Scientist: The target is arsenate reductase from Enterococcus: MIQVLSDPGCPNCRKTKKLLQMNQVDFESYNLQTEALQRETLTTILELVEDINEILTVGSPIYDELSLDYSQLSPDELLTVLRTYPHLINRPILFNDHHLCVGYEPEKLEPFGVRADLF

The starting minibinder is: MSREEKRRAVQRRKNRERREALLTGDDEDARLSRIYRKMLRAAGFPEQAEEFRRFIAEVRRRGAA

Structure prediction before any mutation:
């Protein structure tokens, strides 16, 4: 099952969901503003991503304020920080058991069943 | 010792300590170990990440009982 971490006010999230719908791809949407991010969900995402910096809002006020240093954190501490401050997480994030895509990147959605030439 | 070399030495000690803490876990610890490797790479310590991967692989092979 494809899952989409999203926000209601996120244009890229809406674009991504529309593209999945146009390709008749089933997905579950997770609202980061109203739903507590489950540890299991975040663990799966961190296992799939090649570079952790892809999922973080680098340059945002919250990112700069927290001054994260991966060399000084345990994995448990990182998970706790991200669950406490979900605004640190880029939107959207699409994932299943095998693939992950951060942001609106239609060309990277083929593993999710999206075809670039739907029309 | 340069500032860079001092930072690397401190990081090696911290990696050893975190490695020891992750040895006693279950499936959850195995997943956290993979995440820890990525954290080390993101922090600029790819050699330590590889050393940690090898260490965990050896521990799992020896402790397959």
């Amino acid at each position: 099952m494809i899952q989409v971490l999203s926000d209601p006010g996120c244009p890229n999230c809406r674009k991504t969901k529309k593209l999945l719908q146009m390709n008749q791809v089933d997905f579950e949407s997770y609202n980061l503003q109203t739903e507590a991010l489950q540890r299991e969900t975040l663990t799966t995402i961190l296992e799939l991503v090649e570079d952790i910096n892809e999922i973080l809002t680098v340059g945002s006020p919250i990112y700069d304020e927290l001054s994260l240093d991966y060399s000084q954190l345990s994995p448990d501490e990182l998970l706790t920080v991200l669950r406490t401050y979900p605004h640190l997480i880029n939107r959207p994030i699409l994932f299943n058991d095998h693939h992950l895509c951060v942001g609106y990147e239609p060309e990277k959605l083929e593993p999710f069943g999206v075809r670039a030439d739907l029309f | 010792m340069s500032r860079e070399e001092k930072r690397r030495a401190v990081q090696r000690r911290k990696n050893r300590e975190r490695r020891e803490a992750l040895l006693t876990g279950d499936d959850e610890d195995a997943r956290l170990s993979r995440i820890y490797r990525k954290m080390l790479r993101a922090a600029g310590f790819p050699e330590q990440a590889e050393e940690f991967r090898r260490f965990i692989a050896e521990v799992r092979r020896r402790g397959a009982a």

Colleague: All structures and binding effects here are computed predictions, untested by experiment.

Scientist: Does changing the binder's Arg7 to Glu, Arg18 to Leu, Glu28 to Trp and Ala43 to Val reduce binding?

Colleague: Yes, it reduces predicted binding, so the starting design remains the incumbent. The candidate cannot be placed reliably. In helix 2, Trp28 cannot keep glutamate's salt bridge to target Arg39, and Val43 may crowd target Tyr70 and Ser71, but neither effect is isolated.

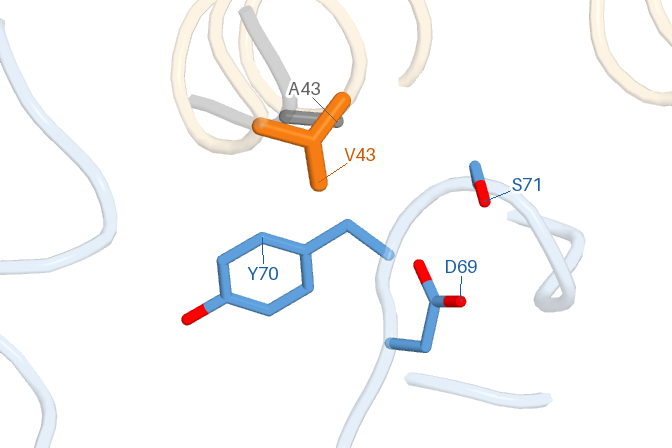
Ala43 to Val beside target Asp69, Tyr70 and Ser71, with the old side chain gray, the new orange and target residues blue. Here and below, any dashes link polar atoms that lie close in one sampled model; only those that persist from model to model count as bonds in the text.

Scientist: Could Arg7 to Phe, Glu28 to Arg, Arg34 to Met and Ile35 to Val cost the binder some grip?

Colleague: Yes, the predicted grip loosens, and the pose becomes uncertain. Binder Glu28 and Arg34 lose the charges that pair with target Arg39 and Glu47, while the smaller Val35 probably covers less of target Thr43 and Leu46.

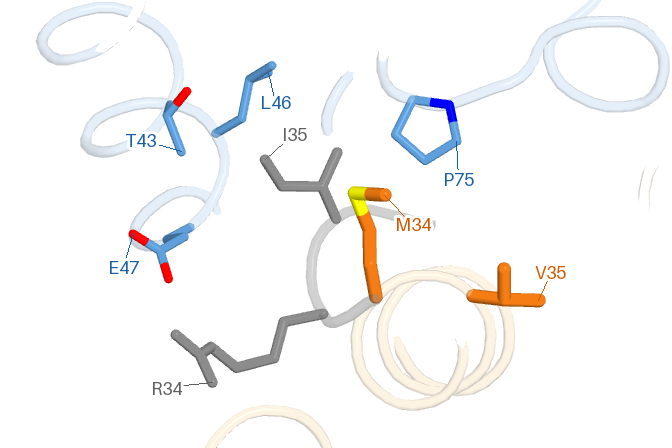
Ile35 to Val and Arg34 to Met, with target Thr43, Leu46, Glu47 and Pro75.

Scientist: Will Glu17 to Ile, Ala21 to Leu and Arg41 to Lys let the binder engage more strongly?

Colleague: Yes, more strongly in the model, making this the incumbent. Ile17 in helix 1 gains nonpolar contact with target Pro75, Lys41 in helix 2 pairs with target Glu50, and Leu21 makes no lasting contact. Binder Met1, Lys6 and Val10 also reach target Gln72, Asp69 and Ser71, respectively, though binder Phe45 slips from Ser71. No single substitution can take the credit.

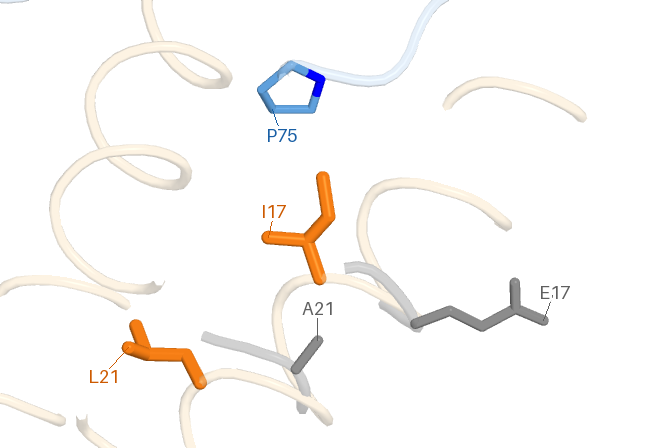
Glu17 to Ile and Ala21 to Leu, with target Pro75.

Scientist: Explain briefly how Arg31 to Gln, Ile35 to Ala and Phe45 to Trp change binding.

Colleague: They sharply erode predicted binding, leaving no dependable pose. Binder Arg31 forms salt bridges with target Glu40 and Glu47 and a hydrogen bond with Thr44. Neutral glutamine cannot replace those bridges, and Ala35 probably gives up nonpolar packing nearby.

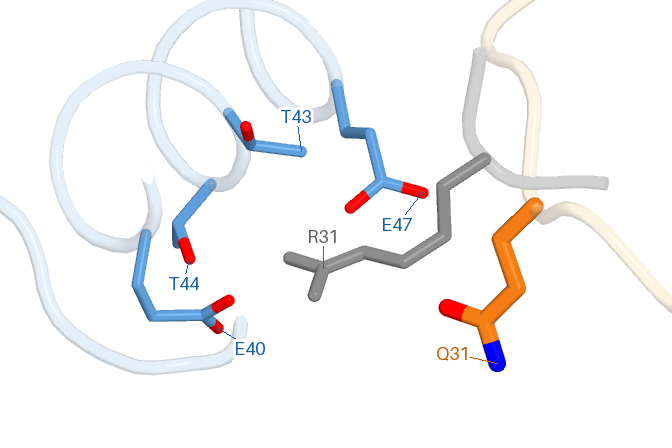
Arg31 to Gln, with target Glu40, Thr43, Thr44 and Glu47.

Scientist: True or false: the Met1 to Thr candidate binds less tightly than the incumbent.

Colleague: False; predicted binding is roughly equal, and Met1 stays. Threonine loses the binder tip's contact with target Gln72, which suggests that contact matters little.

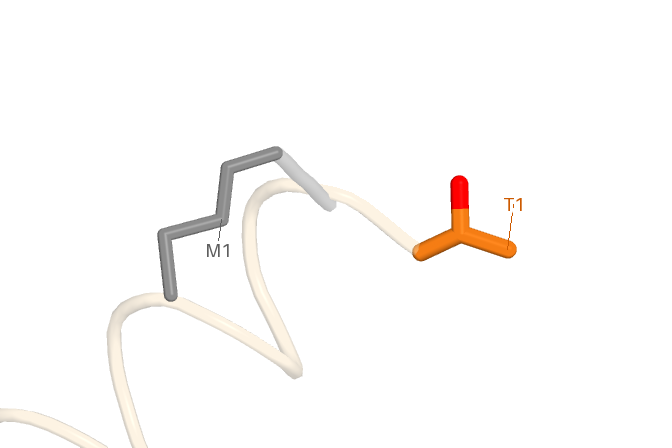
Met1 to Thr, with no target residue close enough to draw.

Scientist: Does Met39 to Gln reduce binding?

Colleague: Yes, it greatly reduces predicted binding, and no convincing complex emerges. From helix 2, Met39 nestles among target Ile52, Tyr70, Leu73, Ser74, Pro75 and Leu78. Glutamine is similar in size, but its amide would probably shed water without finding good hydrogen-bond partners in this largely hydrophobic pocket.

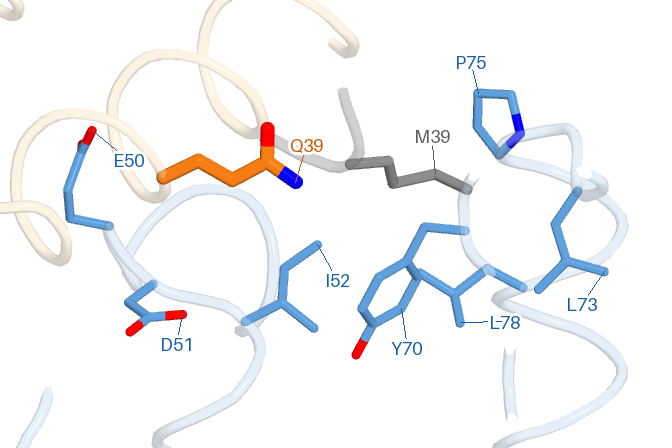
Met39 to Gln, with target Ile52, Tyr70, Leu73, Pro75 and Leu78.

Scientist: Could Lys38 to Gly cost the binder some grip?

Colleague: Yes, the modelled grip loosens drastically, with no clear placement. Binder Lys38 hydrogen-bonds to the backbone of target Leu46, Glu47 and Val49, where a helix ends and exposed carbonyls suit a positive charge. Glycine cannot make those bonds and may also destabilize the binder's helix 2.

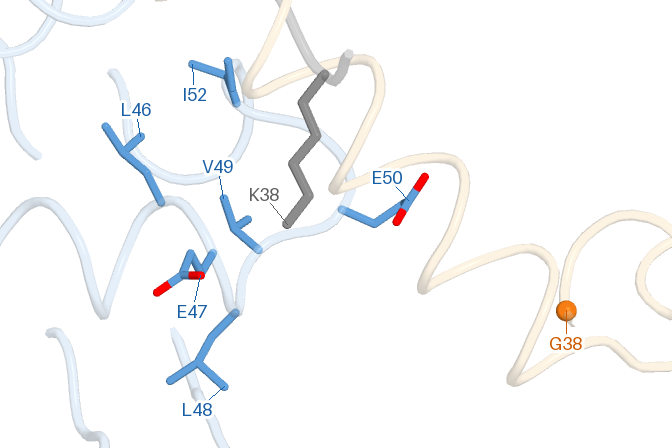
Lys38 to Gly, with target Leu46, Glu47, Val49 and Ile52.

Scientist: Will Gln48 to Glu let the binder engage more strongly?

Colleague: Yes, more strongly by prediction, and it joins the incumbent. Neither side chain at this helix 3 position holds onto the target. Binder Phe45 regains contact with target Ser71, so the benefit may be indirect, but the contacts do not establish why.

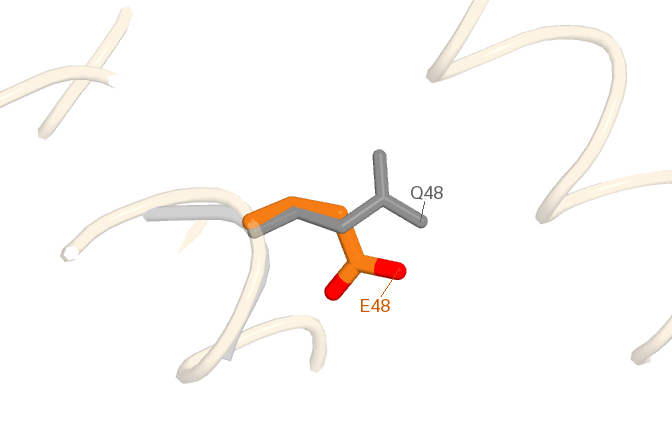
Gln48 to Glu, with no target residue close enough to draw.

Scientist: Explain how Leu32 to Ala, Met39 to Gln, Lys41 to Arg and Ala43 to Gly change binding.

Colleague: They severely erode computed binding, and the pose is unresolved. Gln39, already damaging alone, could account for this, while Ala32 offers less surface to target Pro75. Binder Lys41 no longer has a steady partner in the incumbent, and the effect of Gly43 cannot be separated.

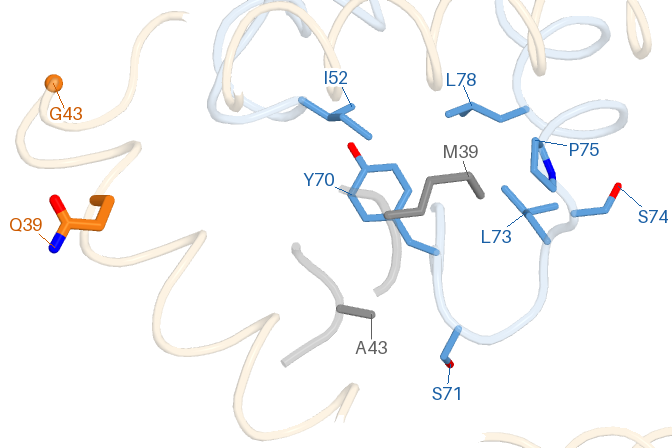
Met39 to Gln and Ala43 to Gly, with target Ile52, Tyr70, Ser71 and Pro75.

Scientist: True or false: the candidate with Glu28 to Gln, Leu32 to Val and Tyr36 to Glu binds less tightly than the incumbent.

Colleague: True, it is predicted to bind far less tightly. Gln28 loses the salt bridge to target Arg39, and some contacts near the binder's N-terminus and along helix 1 disappear. Val32 and Glu36 still touch target Pro75, but a shorter side chain and a charged one probably suit its nonpolar ring less well.

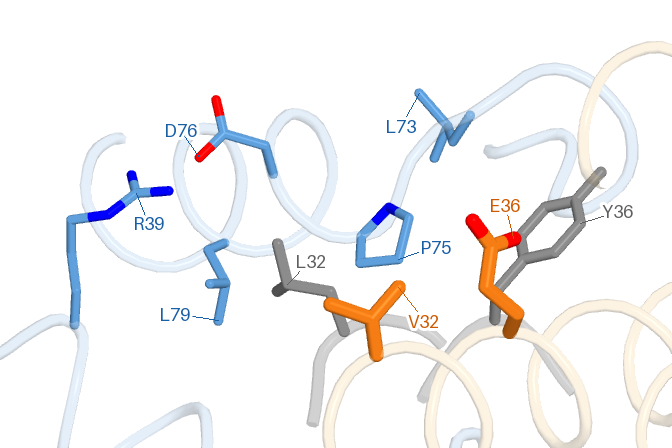
Leu32 to Val and Tyr36 to Glu, with target Arg39, Pro75 and Asp76.

Scientist: Does combining Thr24 to Asn, Asp26 to Thr, Leu32 to Trp and Met39 to Leu reduce binding?

Colleague: Yes, it reduces expected binding. The new contacts do not explain this: Trp32 keeps target Pro75 and hydrogen-bonds to Asp76, Leu39 occupies the hydrophobic pocket, and binder loop positions 24 and 26 remain unengaged. Losses elsewhere may matter, as binder Arg13 stops packing against target Leu73 and Ser74.

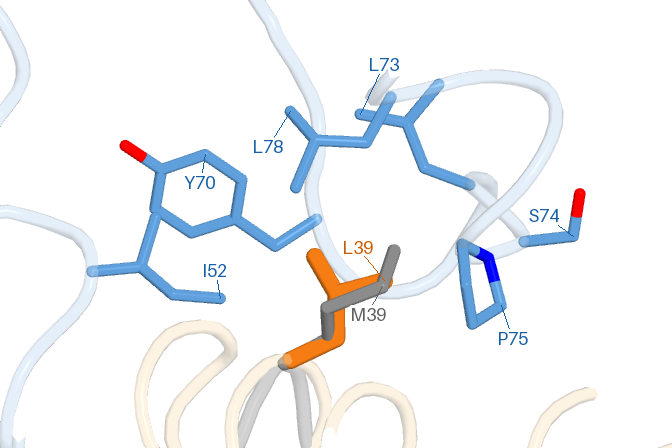
Met39 to Leu, with target Ile52, Tyr70, Leu73, Pro75 and Leu78.

Scientist: Could Arg31 to His, Lys38 to Leu and Phe45 to Trp cost the binder some grip?

Colleague: Yes, the predicted grip loosens greatly. His31 hydrogen-bonds to target Glu47 but lacks arginine's salt bridges. Leu38 rests against target Leu46, Val49 and Glu50 without lysine's bonds to the backbone, and Trp45, in a binder loop, loses target Ser71. Packing seems a poor replacement for those charged interactions.

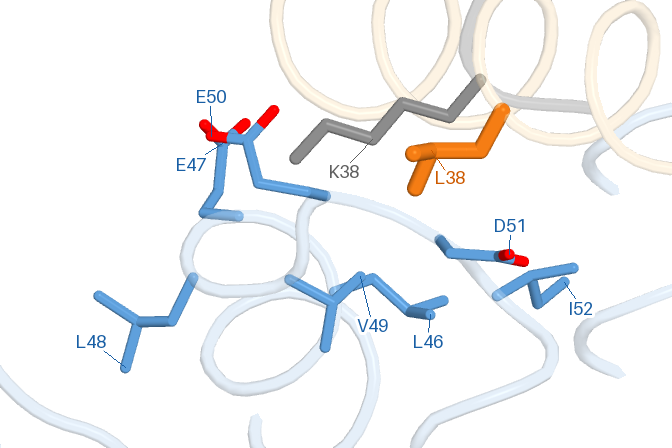
Lys38 to Leu, with target Leu46, Glu47, Val49 and Glu50.

Scientist: Will Leu21 to Ser, Leu32 to Ala, Ser33 to Arg and Gly63 to Leu let the binder engage more strongly?

Colleague: No, much less strongly in the model, with no trustworthy pose. Of the original residues, only Leu32 steadily touches the target, at Pro75. Shortening it is a plausible cause, though the other substitutions could disturb the binder's fold.

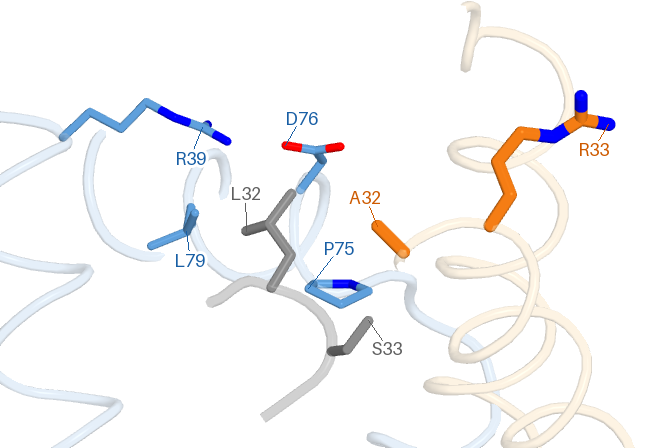
Leu32 to Ala and Ser33 to Arg, with target Arg39, Pro75, Asp76 and Leu79.

Scientist: Explain how Ala30 to Ile, Met39 to Leu, Ala43 to Gly and Arg60 to Glu change binding.

Colleague: They boost predicted binding, and this candidate becomes the incumbent. Leu39 stays in the pocket, trading target Ser74 for Tyr70, while Gly43 only grazes target Tyr70 and Ser71. Ile30 and Glu60 make no lasting target contact, and a few contacts fade, including binder Ile17 against target Pro75. Leu39 and Gly43 each also appear in a losing candidate, so the gain may depend on the combination.

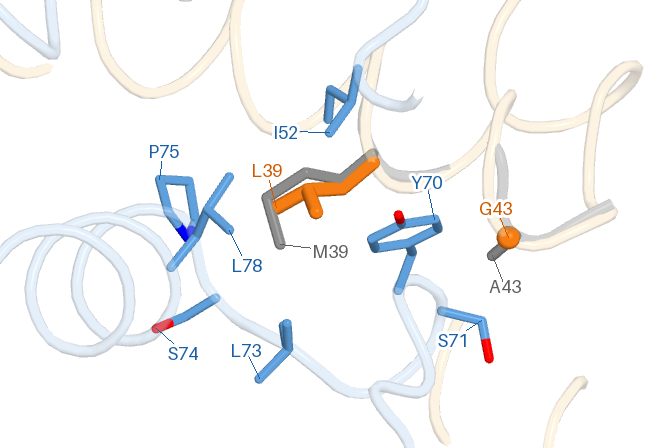
Met39 to Leu and Ala43 to Gly, with target Ile52, Tyr70, Ser71 and Pro75.

Scientist: True or false: the Gln11 to Val candidate binds less tightly than the incumbent.

Colleague: False; computed binding is roughly equal, so Gln11 stays. Neither residue at this helix 1 position consistently reaches the target, which probably explains the tolerance.

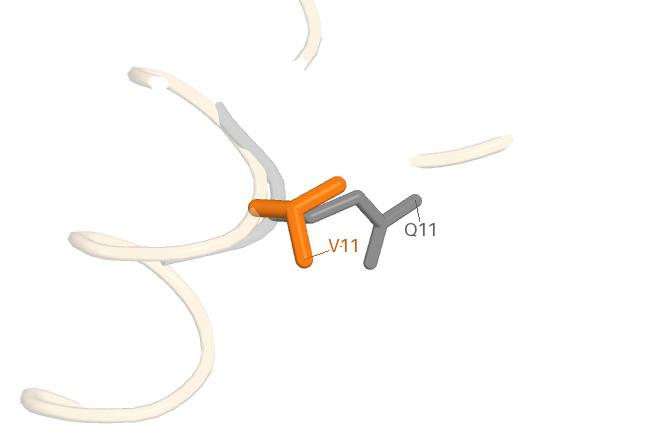
Gln11 to Val, with no target residue close enough to draw.

Scientist: Does combining Leu32 to Pro, Ile35 to Tyr, Tyr36 to Asn and Leu39 to Tyr reduce binding?

Colleague: Yes, predicted binding falls steeply, and the binder has no settled position. Proline may disrupt helix 2, Asn36 offers target Pro75 no aromatic face, and the new tyrosines may be too bulky for the spaces around target Leu46 and Ile52.

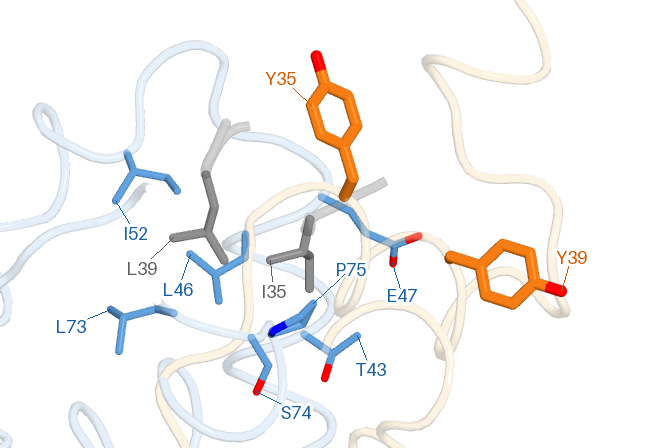
Leu39 to Tyr and Ile35 to Tyr, with target Thr43, Leu46, Ile52 and Pro75.

Scientist: Could Arg34 to Lys, Tyr36 to Phe, Leu39 to Met and Gly43 to Leu cost the binder some grip?

Colleague: Yes, the modelled grip loosens sharply. Lys34 keeps the charge but loses the salt bridge to target Glu47. Phe36 still meets target Pro75, and Met39 fits the pocket. Leu43 presses against target Tyr70 and Ser71, perhaps shifting the binder, whose Lys6 loses its bridge to target Asp69 and whose Arg31 loses its bond to target Thr44.

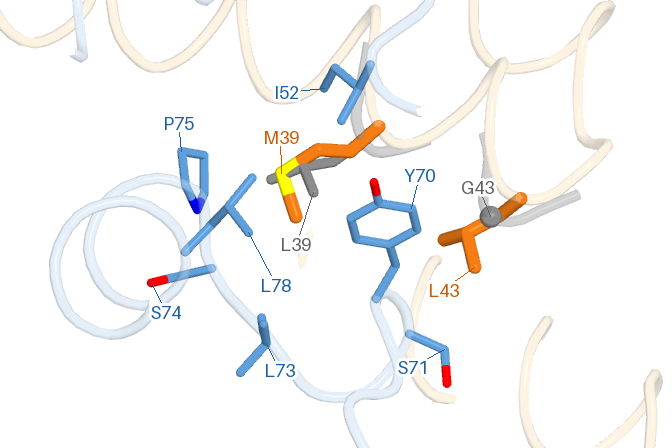
Leu39 to Met and Gly43 to Leu, with target Ile52, Tyr70, Ser71 and Pro75.

Scientist: Which design comes out best?

Colleague: The incumbent, carrying Glu17 to Ile, Ala21 to Leu, Ala30 to Ile, Met39 to Leu, Arg41 to Lys, Ala43 to Gly, Gln48 to Glu and Arg60 to Glu. It is predicted to bind far better than the start, with a confidently modelled interface: MSREEKRRAVQRRKNRIRRELLLTGDDEDIRLSRIYRKLLKAGGFPEEAEEFRRFIAEVERRGAA

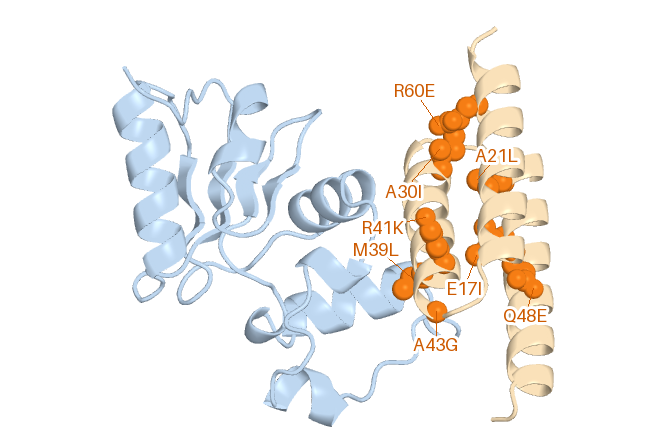
The final complex, with the target pale blue, the binder pale orange and side chains that differ from the start as orange spheres.

Scientist: What does this target want from a binder?

Colleague: The predictions favor a helix with a nonpolar center bordered by matching charges. The clearest evidence, from single substitutions, supports a hydrophobic residue at binder position 39, with both leucine and methionine fitting the pocket, and Lys38 to bond with the backbone of target Leu46, Glu47 and Val49.

Grouped substitutions suggest keeping binder Leu32, Ile35 and Tyr36 around target Pro75, binder Arg31 and Arg34 facing the acidic patch of target Glu40 and Glu47, and binder Glu28 opposite target Arg39. Binder position 43 seems best kept small, as glycine or alanine, while positions 1 and 11 tolerate the changes tried.

The models argue against putting a polar side chain in the pocket, trimming the packing around target Pro75, or trading salt bridges and backbone hydrogen bonds for bulk.